# Shaping a minibinder for an alcohol dehydrogenase-like domain

How can a small protein cover exposed methionines and leucines while also satisfying the charged groups and strand backbone beside them? That is the problem posed by this site on an alcohol dehydrogenase-like C-terminal domain-containing protein. All structures and binding effects described here are computed, and none is measured.

Target sequence: MRGYDVLQSRLGAHVLIYGSGTMGLMMLELAKRTGAASVDMVDLNPARLETARTLGVSGSAANADELDRPQGWDLVIDATGNAAAIQDGLERVAKAGTFLQFGVADYATRVQIDPYRIYNQEITITGSMAVLHSYERAAELFAGGVLDPDVFISDRVPLDQYPAALDQFASGVGRKIVVVP

Starting binder: SYLEVVPLFFDPNGYPEFSPFQNVPADNAILEVELLDYDVELEFKDGKVTATLFDKDGNELDSVEEDIDEDGQGVARIKRDDGSELIVMVDAQ

Modelled complex:
């Protein structure tokens, strides 16, 4: 997935993640392993930050102001898809920094951007999905002989194979999801 | 109730693979996940997640059981001697 490629391009970065659900926690683990200097997380529900602390998040808070970084973060990741979080996160991007939309927002969701700031501070806004495209992109780049194998992401996404997994269960072959009474 | 479940695996070189799942039953469920070099079984029962790692011959290599907390989150981690690591993240929907 391209989210991992964005992380790998930001060695030594200060990272801010919005949302501590499974997608945010996955980004935390990936960021830590790709050489981030720090990984901070925000979530409006403080109980959800306890898991992030167990996983070794650098700082955590209900809002980004509490993390005391007025210069912003080199990489800001939205894992919520929530308009208010996206809007706030866009304001937290440091000069020359990147905002990554990773959370799934409703297709009608709109946020405001500041074109003068984007130009003047050289800000990048990009998006990535958790599934499929990273695998196909990595395969294309790898076949071209350009990409270092250590940067590949293997993405086995059971959601797009979920019906096939159920068929295999019904046939008694391979992977399955089983509910046990 | 239902869970989001993300098994995230790092090979000995730090190369990741992951498989996000949605709508996994929070109780009395077994989810089987195929990784490149391993198979994983995730069992959700009695407010717990149990992650079991198998080689491709079906031999059990490791197993860990962790609580899913009162906010619906859980993390199960298996770290191998070769530096590879399975991290299973769980969150209530």
């Amino acid at each position: 997935m391209r989210g991992y490629d964005v992380l790998q391009s930001r060695l030594g970065a200060h990272v801010l993640i919005y949302g501590s659900g499974t997608m945010g926690l996955m980004m935390l683990e990936l960021a830590k392993r790709t050489g981030a200097a720090s990984v901070d997380m925000v979530d409006l529900n403080p109980a959800r930050l306890e898991t992030a602390r167990t996983l070794g998040v650098s700082g955590s808070a209900a809002n980004a102001d509490e993390l005391d970084r007025p210069q912003g973060w080199d990489l800001v990741i939205d894992a919520t898809g929530n308009a208010a979080a996206i809007q706030d996160g866009l304001e937290r991007v440091a000069k020359a920094g990147t905002f990554l939309q990773f959370g799934v927002a409703d297709y009608a969701t709109r946020v405001q951007i500041d074109p003068y700031r984007i130009y003047n501070q050289e800000i990048t806004i990009t998006g990535s999905m958790a599934v499929l495209h990273s695998y196909e992109r990595a395969a294309e780049l790898f076949a071209g002989g350009v990409l270092d194998p250590d940067v590949f992401i293997s993405d086995r996404v059971p959601l797009d194979q979920y019906p096939a997994a159920l068929d295999q269960f019904a046939s008694g072959v391979g992977r399955k999801i089983v509910v046990v009474p | 109730s239902y869970l989001e479940v993300v098994p995230l695996f790092f090979d000995p070189n730090g190369y990741p693979e992951f498989s996000p799942f949605q709508n996994v039953p929070a109780d009395n469920a077994i989810l089987e996940v195929e990784l490149l070099d391993y198979d994983v079984e995730l069992e959700f029962k009695d407010g717990k997640v149990t992650a079991t790692l198998f080689d491709k011959d079906g031999n059990e290599l490791d197993s860990v059981e962790e609580d899913i907390d009162e906010d619906g989150q859980g993390v199960a981690r298996i770290k191998r001697d070769d530096g590879s690591e399975l991290i299973v993240m769980v969150d209530a929907q």

The binder lays its strands across the target helix bearing T22, M26, E29 and R33, and its third strand pairs with the target backbone at K176, V178 and V180. Each variant is built from and compared with the reference, the best design so far. Substitutions are always in the binder.

## Y15N and D71N

Q: What does asparagine do in strand 2 and at loop position 71?

A: Predicted affinity is higher, and this variant becomes the reference. D71 only grazes target A47, whereas N71 rests against it and hydrogen-bonds to its backbone. Position 15 has no stable contact either way. The loop is the likelier cause, although a shifted pose also brings binder V24 and L31 onto target Y135.

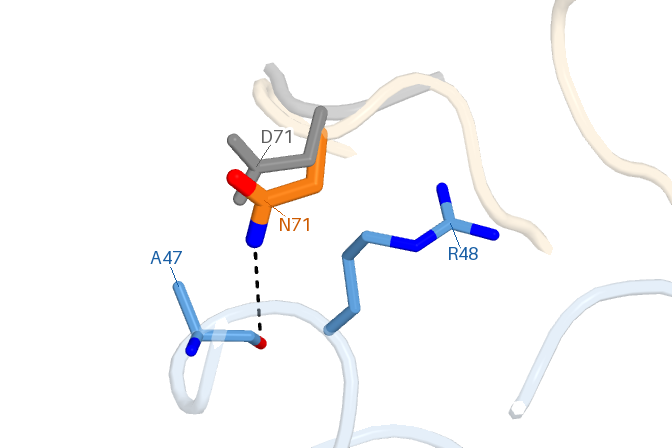
D71N near target A47 and R48, with the old binder overlaid on the new pose, the old side chain gray, the new one orange and target residues blue. These views use one predicted model apiece and draw its polar contacts as dashes; the discussion ignores those that don't recur across predictions.

## F18R and F21W

Q: How do arginine and tryptophan compare with these strand 2 phenylalanines?

A: The variant is predicted to bind more weakly, so the reference stays. R18 loses the packing against target M1 and M26, and W21 trades contact with target H133 for a brush with L132. A charged group probably suits the methionine surface poorly.

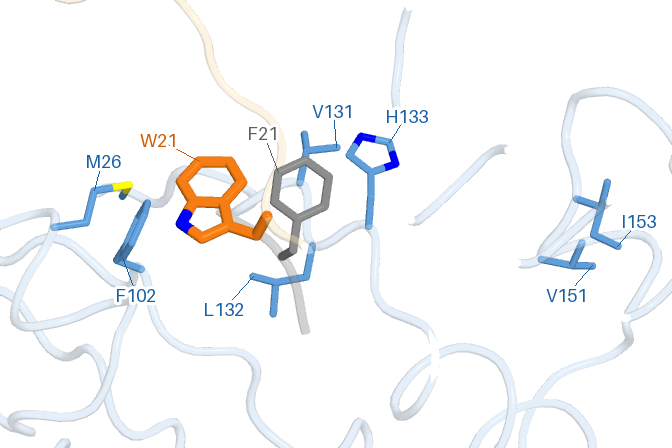
F21W with target V131, L132 and H133.

## E4Y and E32W

Q: What happens when glutamates in strands 1 and 3 become aromatic?

A: The pair is computed to be unfavorable and is dropped. Y4 still lies against target T22 but loses the hydrogen bond to it. W32 reaches target Y162, L166 and V178, whereas E32 has no lasting contact in this reference. The lost bond may outweigh the added packing.

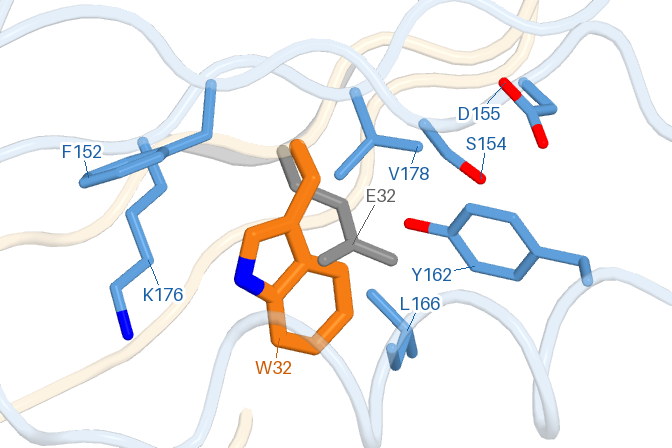
E32W with target Y162, L166 and V178.

## P20F and M89F

Q: What follows from adding phenylalanines to strands 2 and 8?

A: The design is predicted to bind more tightly, and both substitutions are carried forward. F89 keeps methionine's contacts with target L25 and M26 and adds T22. F20 retains target M23, but the shifted strand 2 lets go of target L132 and H133. Fuller coverage of the helix by F89 is a plausible explanation, though its effect is not isolated.

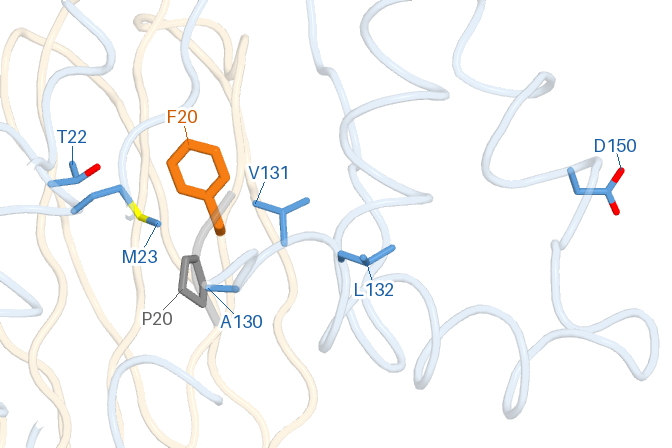
P20F with target T22, M23 and L132.

## F10D and E32W

Q: How does aspartate in strand 1 fare alongside tryptophan in strand 3?

A: Predicted affinity is lower, and neither is kept. D10 forms a salt bridge with target R33 but gives up the ring's packing against target E29 and L30. W32 loses the backbone hydrogen bond and salt bridge that E32 now makes with target K176. Either loss could matter.

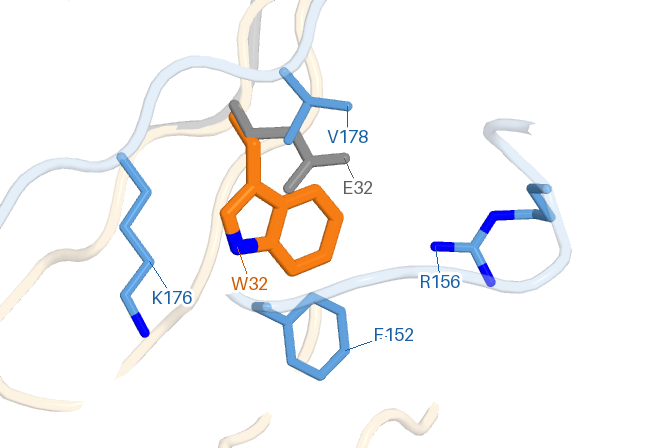
E32W near target R156, K176 and V178, with the old binder overlaid on the new pose.

## F21Q and G74A

Q: What comes of glutamine in strand 2 and an added methyl group in strand 7?

A: Together they are predicted to be harmless but bring no gain, so the reference stands. Position 21 moves from target R175 to M23, while binder V6 loses target M26. Position 74 has no consistent partner before or after.

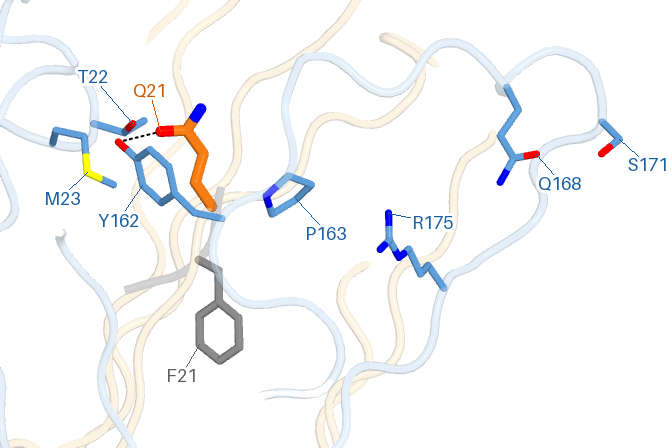
F21Q with target T22, M23 and R175.

## E32Y and E34Q

Q: Does removing these negative charges from strand 3 matter?

A: Predicted affinity is essentially unchanged, and the reference stays. Y32 loses the bonds to target K176. Where E34 simply rests on target G174, Q34 packs against target F169 and hydrogen-bonds to its backbone, while its own backbone pairs with target G174 and R175. Gains and losses may cancel.

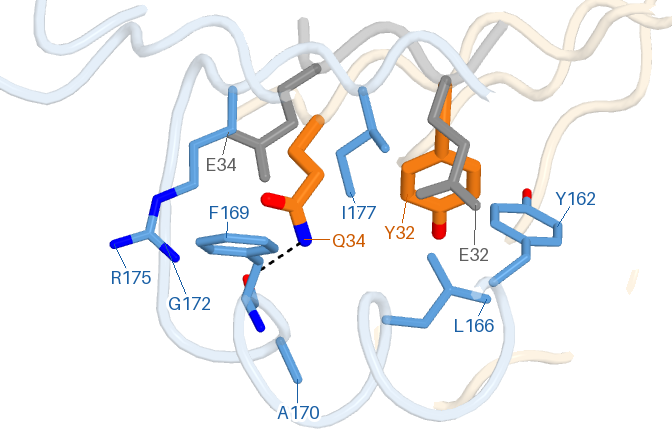
E34Q and E32Y near target F169, R175 and I177, with the old binder overlaid on the new pose.

## F10Y and V33F

Q: What is the effect of a hydroxyl on the strand 1 ring and a new ring in strand 3?

A: The pair is computed to be neutral and is not adopted. Y10 keeps target L30 and R33 but loses E29, apparently preserving enough aromatic packing. F33, like valine, only skims the surface around target R175.

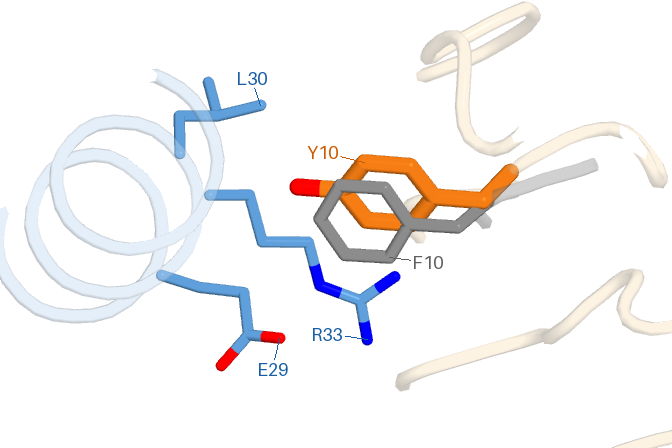
F10Y with target E29, L30 and R33.

## N28Q and E34Q

Q: How does strand 3 respond to a pair of glutamines?

A: By the model, binding is about as likely as before, and the reference is retained. Position 28 loses only faint contact with target V180 and P181. Q34 leaves target G174 and grazes F152, so its hydrogen bonds alongside Y32 seem to depend on context.

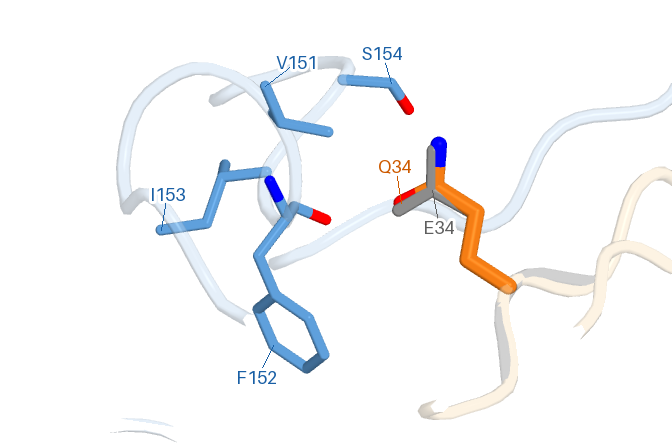
E34Q near target F152 and I153, with the old binder overlaid on the new pose.

## F89K and V90A

Q: What if strand 8 takes a lysine and a smaller neighbor?

A: The variant is far less likely to bind, by the model, and is discarded. F89 covers target T22, L25 and M26, while V90 hardly reaches T22. No reliable pose emerges after the change, so the new contacts are unknown. Placing a charge on this nonpolar patch is a likely cause.

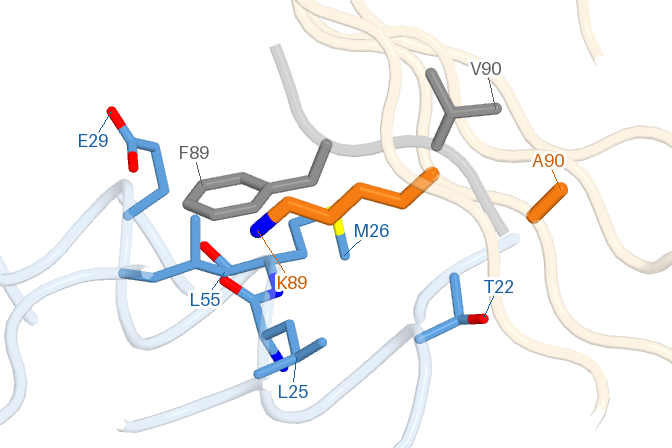
F89K and V90A with target T22, L25 and M26.

## F10W and F18I

Q: How do a larger ring in strand 1 and a branched side chain in strand 2 perform?

A: They are predicted to be harmful together and are left behind. W10 touches the same residues as F10. I18 keeps target M26 and gains L30 but loses M1 and A130, and binder P16 slips off target L30. Isoleucine may lack the reach needed here.

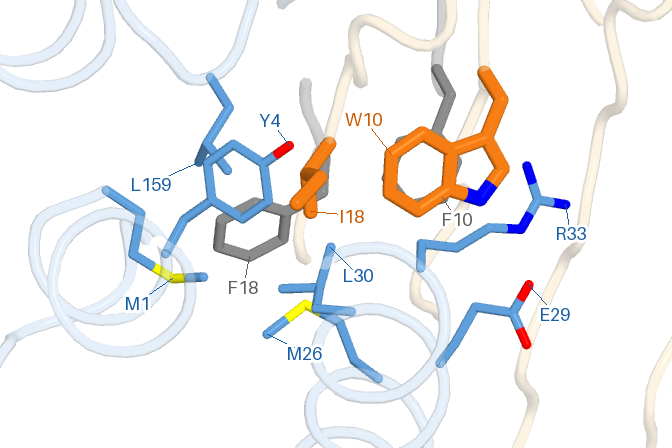
F18I and F10W with target M1, M26, L30 and R33.

## N71E and D91E

Q: What does glutamate do in the loop and in strand 8?

A: Weaker binding is predicted, so the reference holds. E71 stays against target A47, but its hydrogen bond moves from that backbone to target N45. E91 preserves the salt bridge with target R48 and adds a hydrogen bond to the target T22 backbone. These contacts do not readily explain the decline.

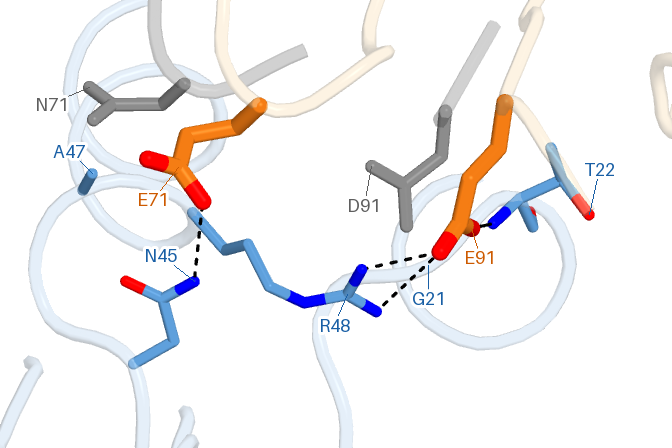
D91E and N71E with target T22, N45, A47 and R48.

## N71D and F89M

Q: What happens when these loop and strand 8 positions return to their starting residues?

A: Predicted affinity falls, and N71 and F89 remain. D71 loses the hydrogen bond to target A47, and M89 covers target L25 and M26 without T22. This supports the value of at least one of the earlier substitutions without separating them.

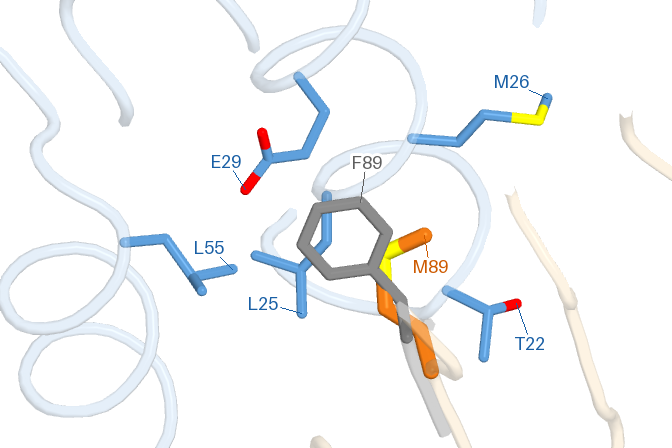
F89M with target T22, L25 and M26.

## L8F and Q73M

Q: How do phenylalanine in strand 1 and methionine in strand 7 fare?

A: The pair is computed to be strongly unfavorable and is rejected. F8 meets target M26, E29 and L30, just as leucine does. M73 loses glutamine's hydrogen bonds to target T51 and the S20 backbone, and only brushes target R48. Losing this polar anchor probably hurts, though the bulk of F8 may contribute.

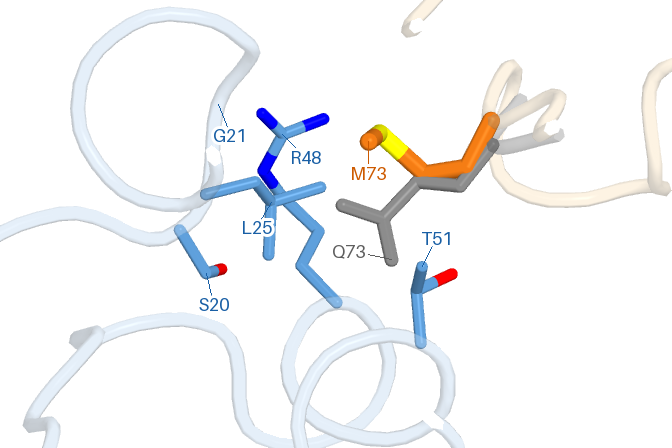
Q73M with target S20, R48 and T51.

## E4Q and V6Y

Q: What results from an amide and a large ring early in strand 1?

A: Predicted affinity is much lower, and the reference is unchanged. Q4 keeps the hydrogen bond to target T22. Y6 adds target M23 to valine's T22 and M26, while binder P16 loses target L30. The contacts hardly explain so large a drop, which could reflect crowding or the missing charge.

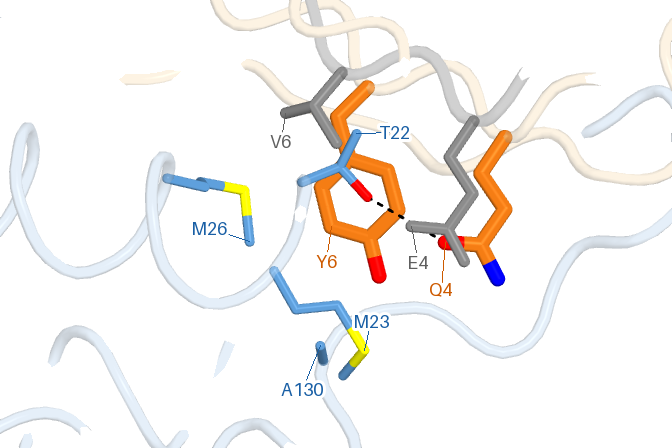
V6Y and E4Q with target T22, M23 and M26.

## V6L and N23W

Q: What about leucine in strand 1 with tryptophan in strand 2?

A: Predicted binding is about the same, and the reference stays. L6 adds target M23 to T22 and M26, as tyrosine does, so that extra contact alone seems to decide little. Neither binder N23 nor W23 engages the target consistently.

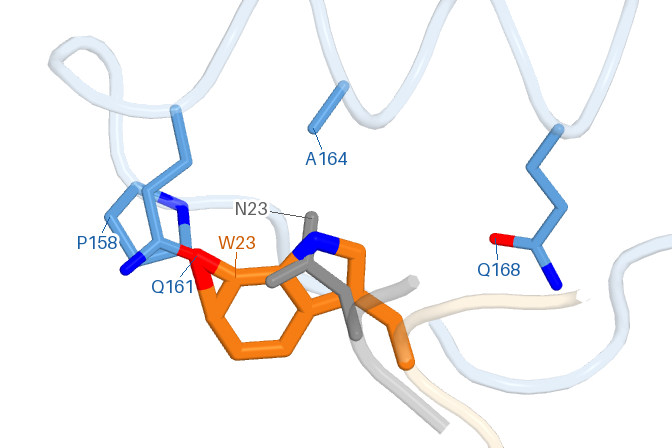
N23W with target P158, Q161, A164 and Q168.

## What this target wants

The best design carries Y15N, P20F, D71N and M89F. It has a confidently modelled interface and higher predicted affinity than the start.

Final binder: SYLEVVPLFFDPNGNPEFSFFQNVPADNAILEVELLDYDVELEFKDGKVTATLFDKDGNELDSVEEDIDENGQGVARIKRDDGSELIVFVDAQ

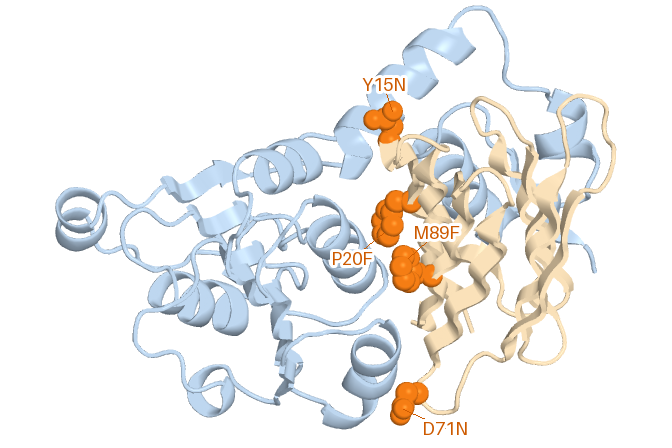
The final complex, with the target pale blue, the binder pale orange and side chains that differ from the start as orange spheres.

Substitutions come in pairs and the pose usually shifts, so preferences at single positions are inferences. The predictions favor nonpolar cover over target M23, L25, M26 and L30. The binder supplies it with phenylalanine at 18, 20 and 89, phenylalanine or tyrosine at 10, leucine at 8, and valine or leucine at 6.

Around that core, they favor specific polar partners: binder E4 for target T22, binder N71 for the target A47 backbone, and binder Q73 for target S20 and T51. The final model also retains salt bridges from binder R77, E85 and D91 to target E29, R33 and R48, respectively, and backbone pairing from binder I30 and E32 to target V178 and K176.

The predictions argue against positive charge at binder positions 18 and 89, acids at 10 and 71, tyrosine at 6, tryptophan at 32 and a nonpolar side chain at 73. They favor covering the helix while keeping the hydrogen bonds at its rim.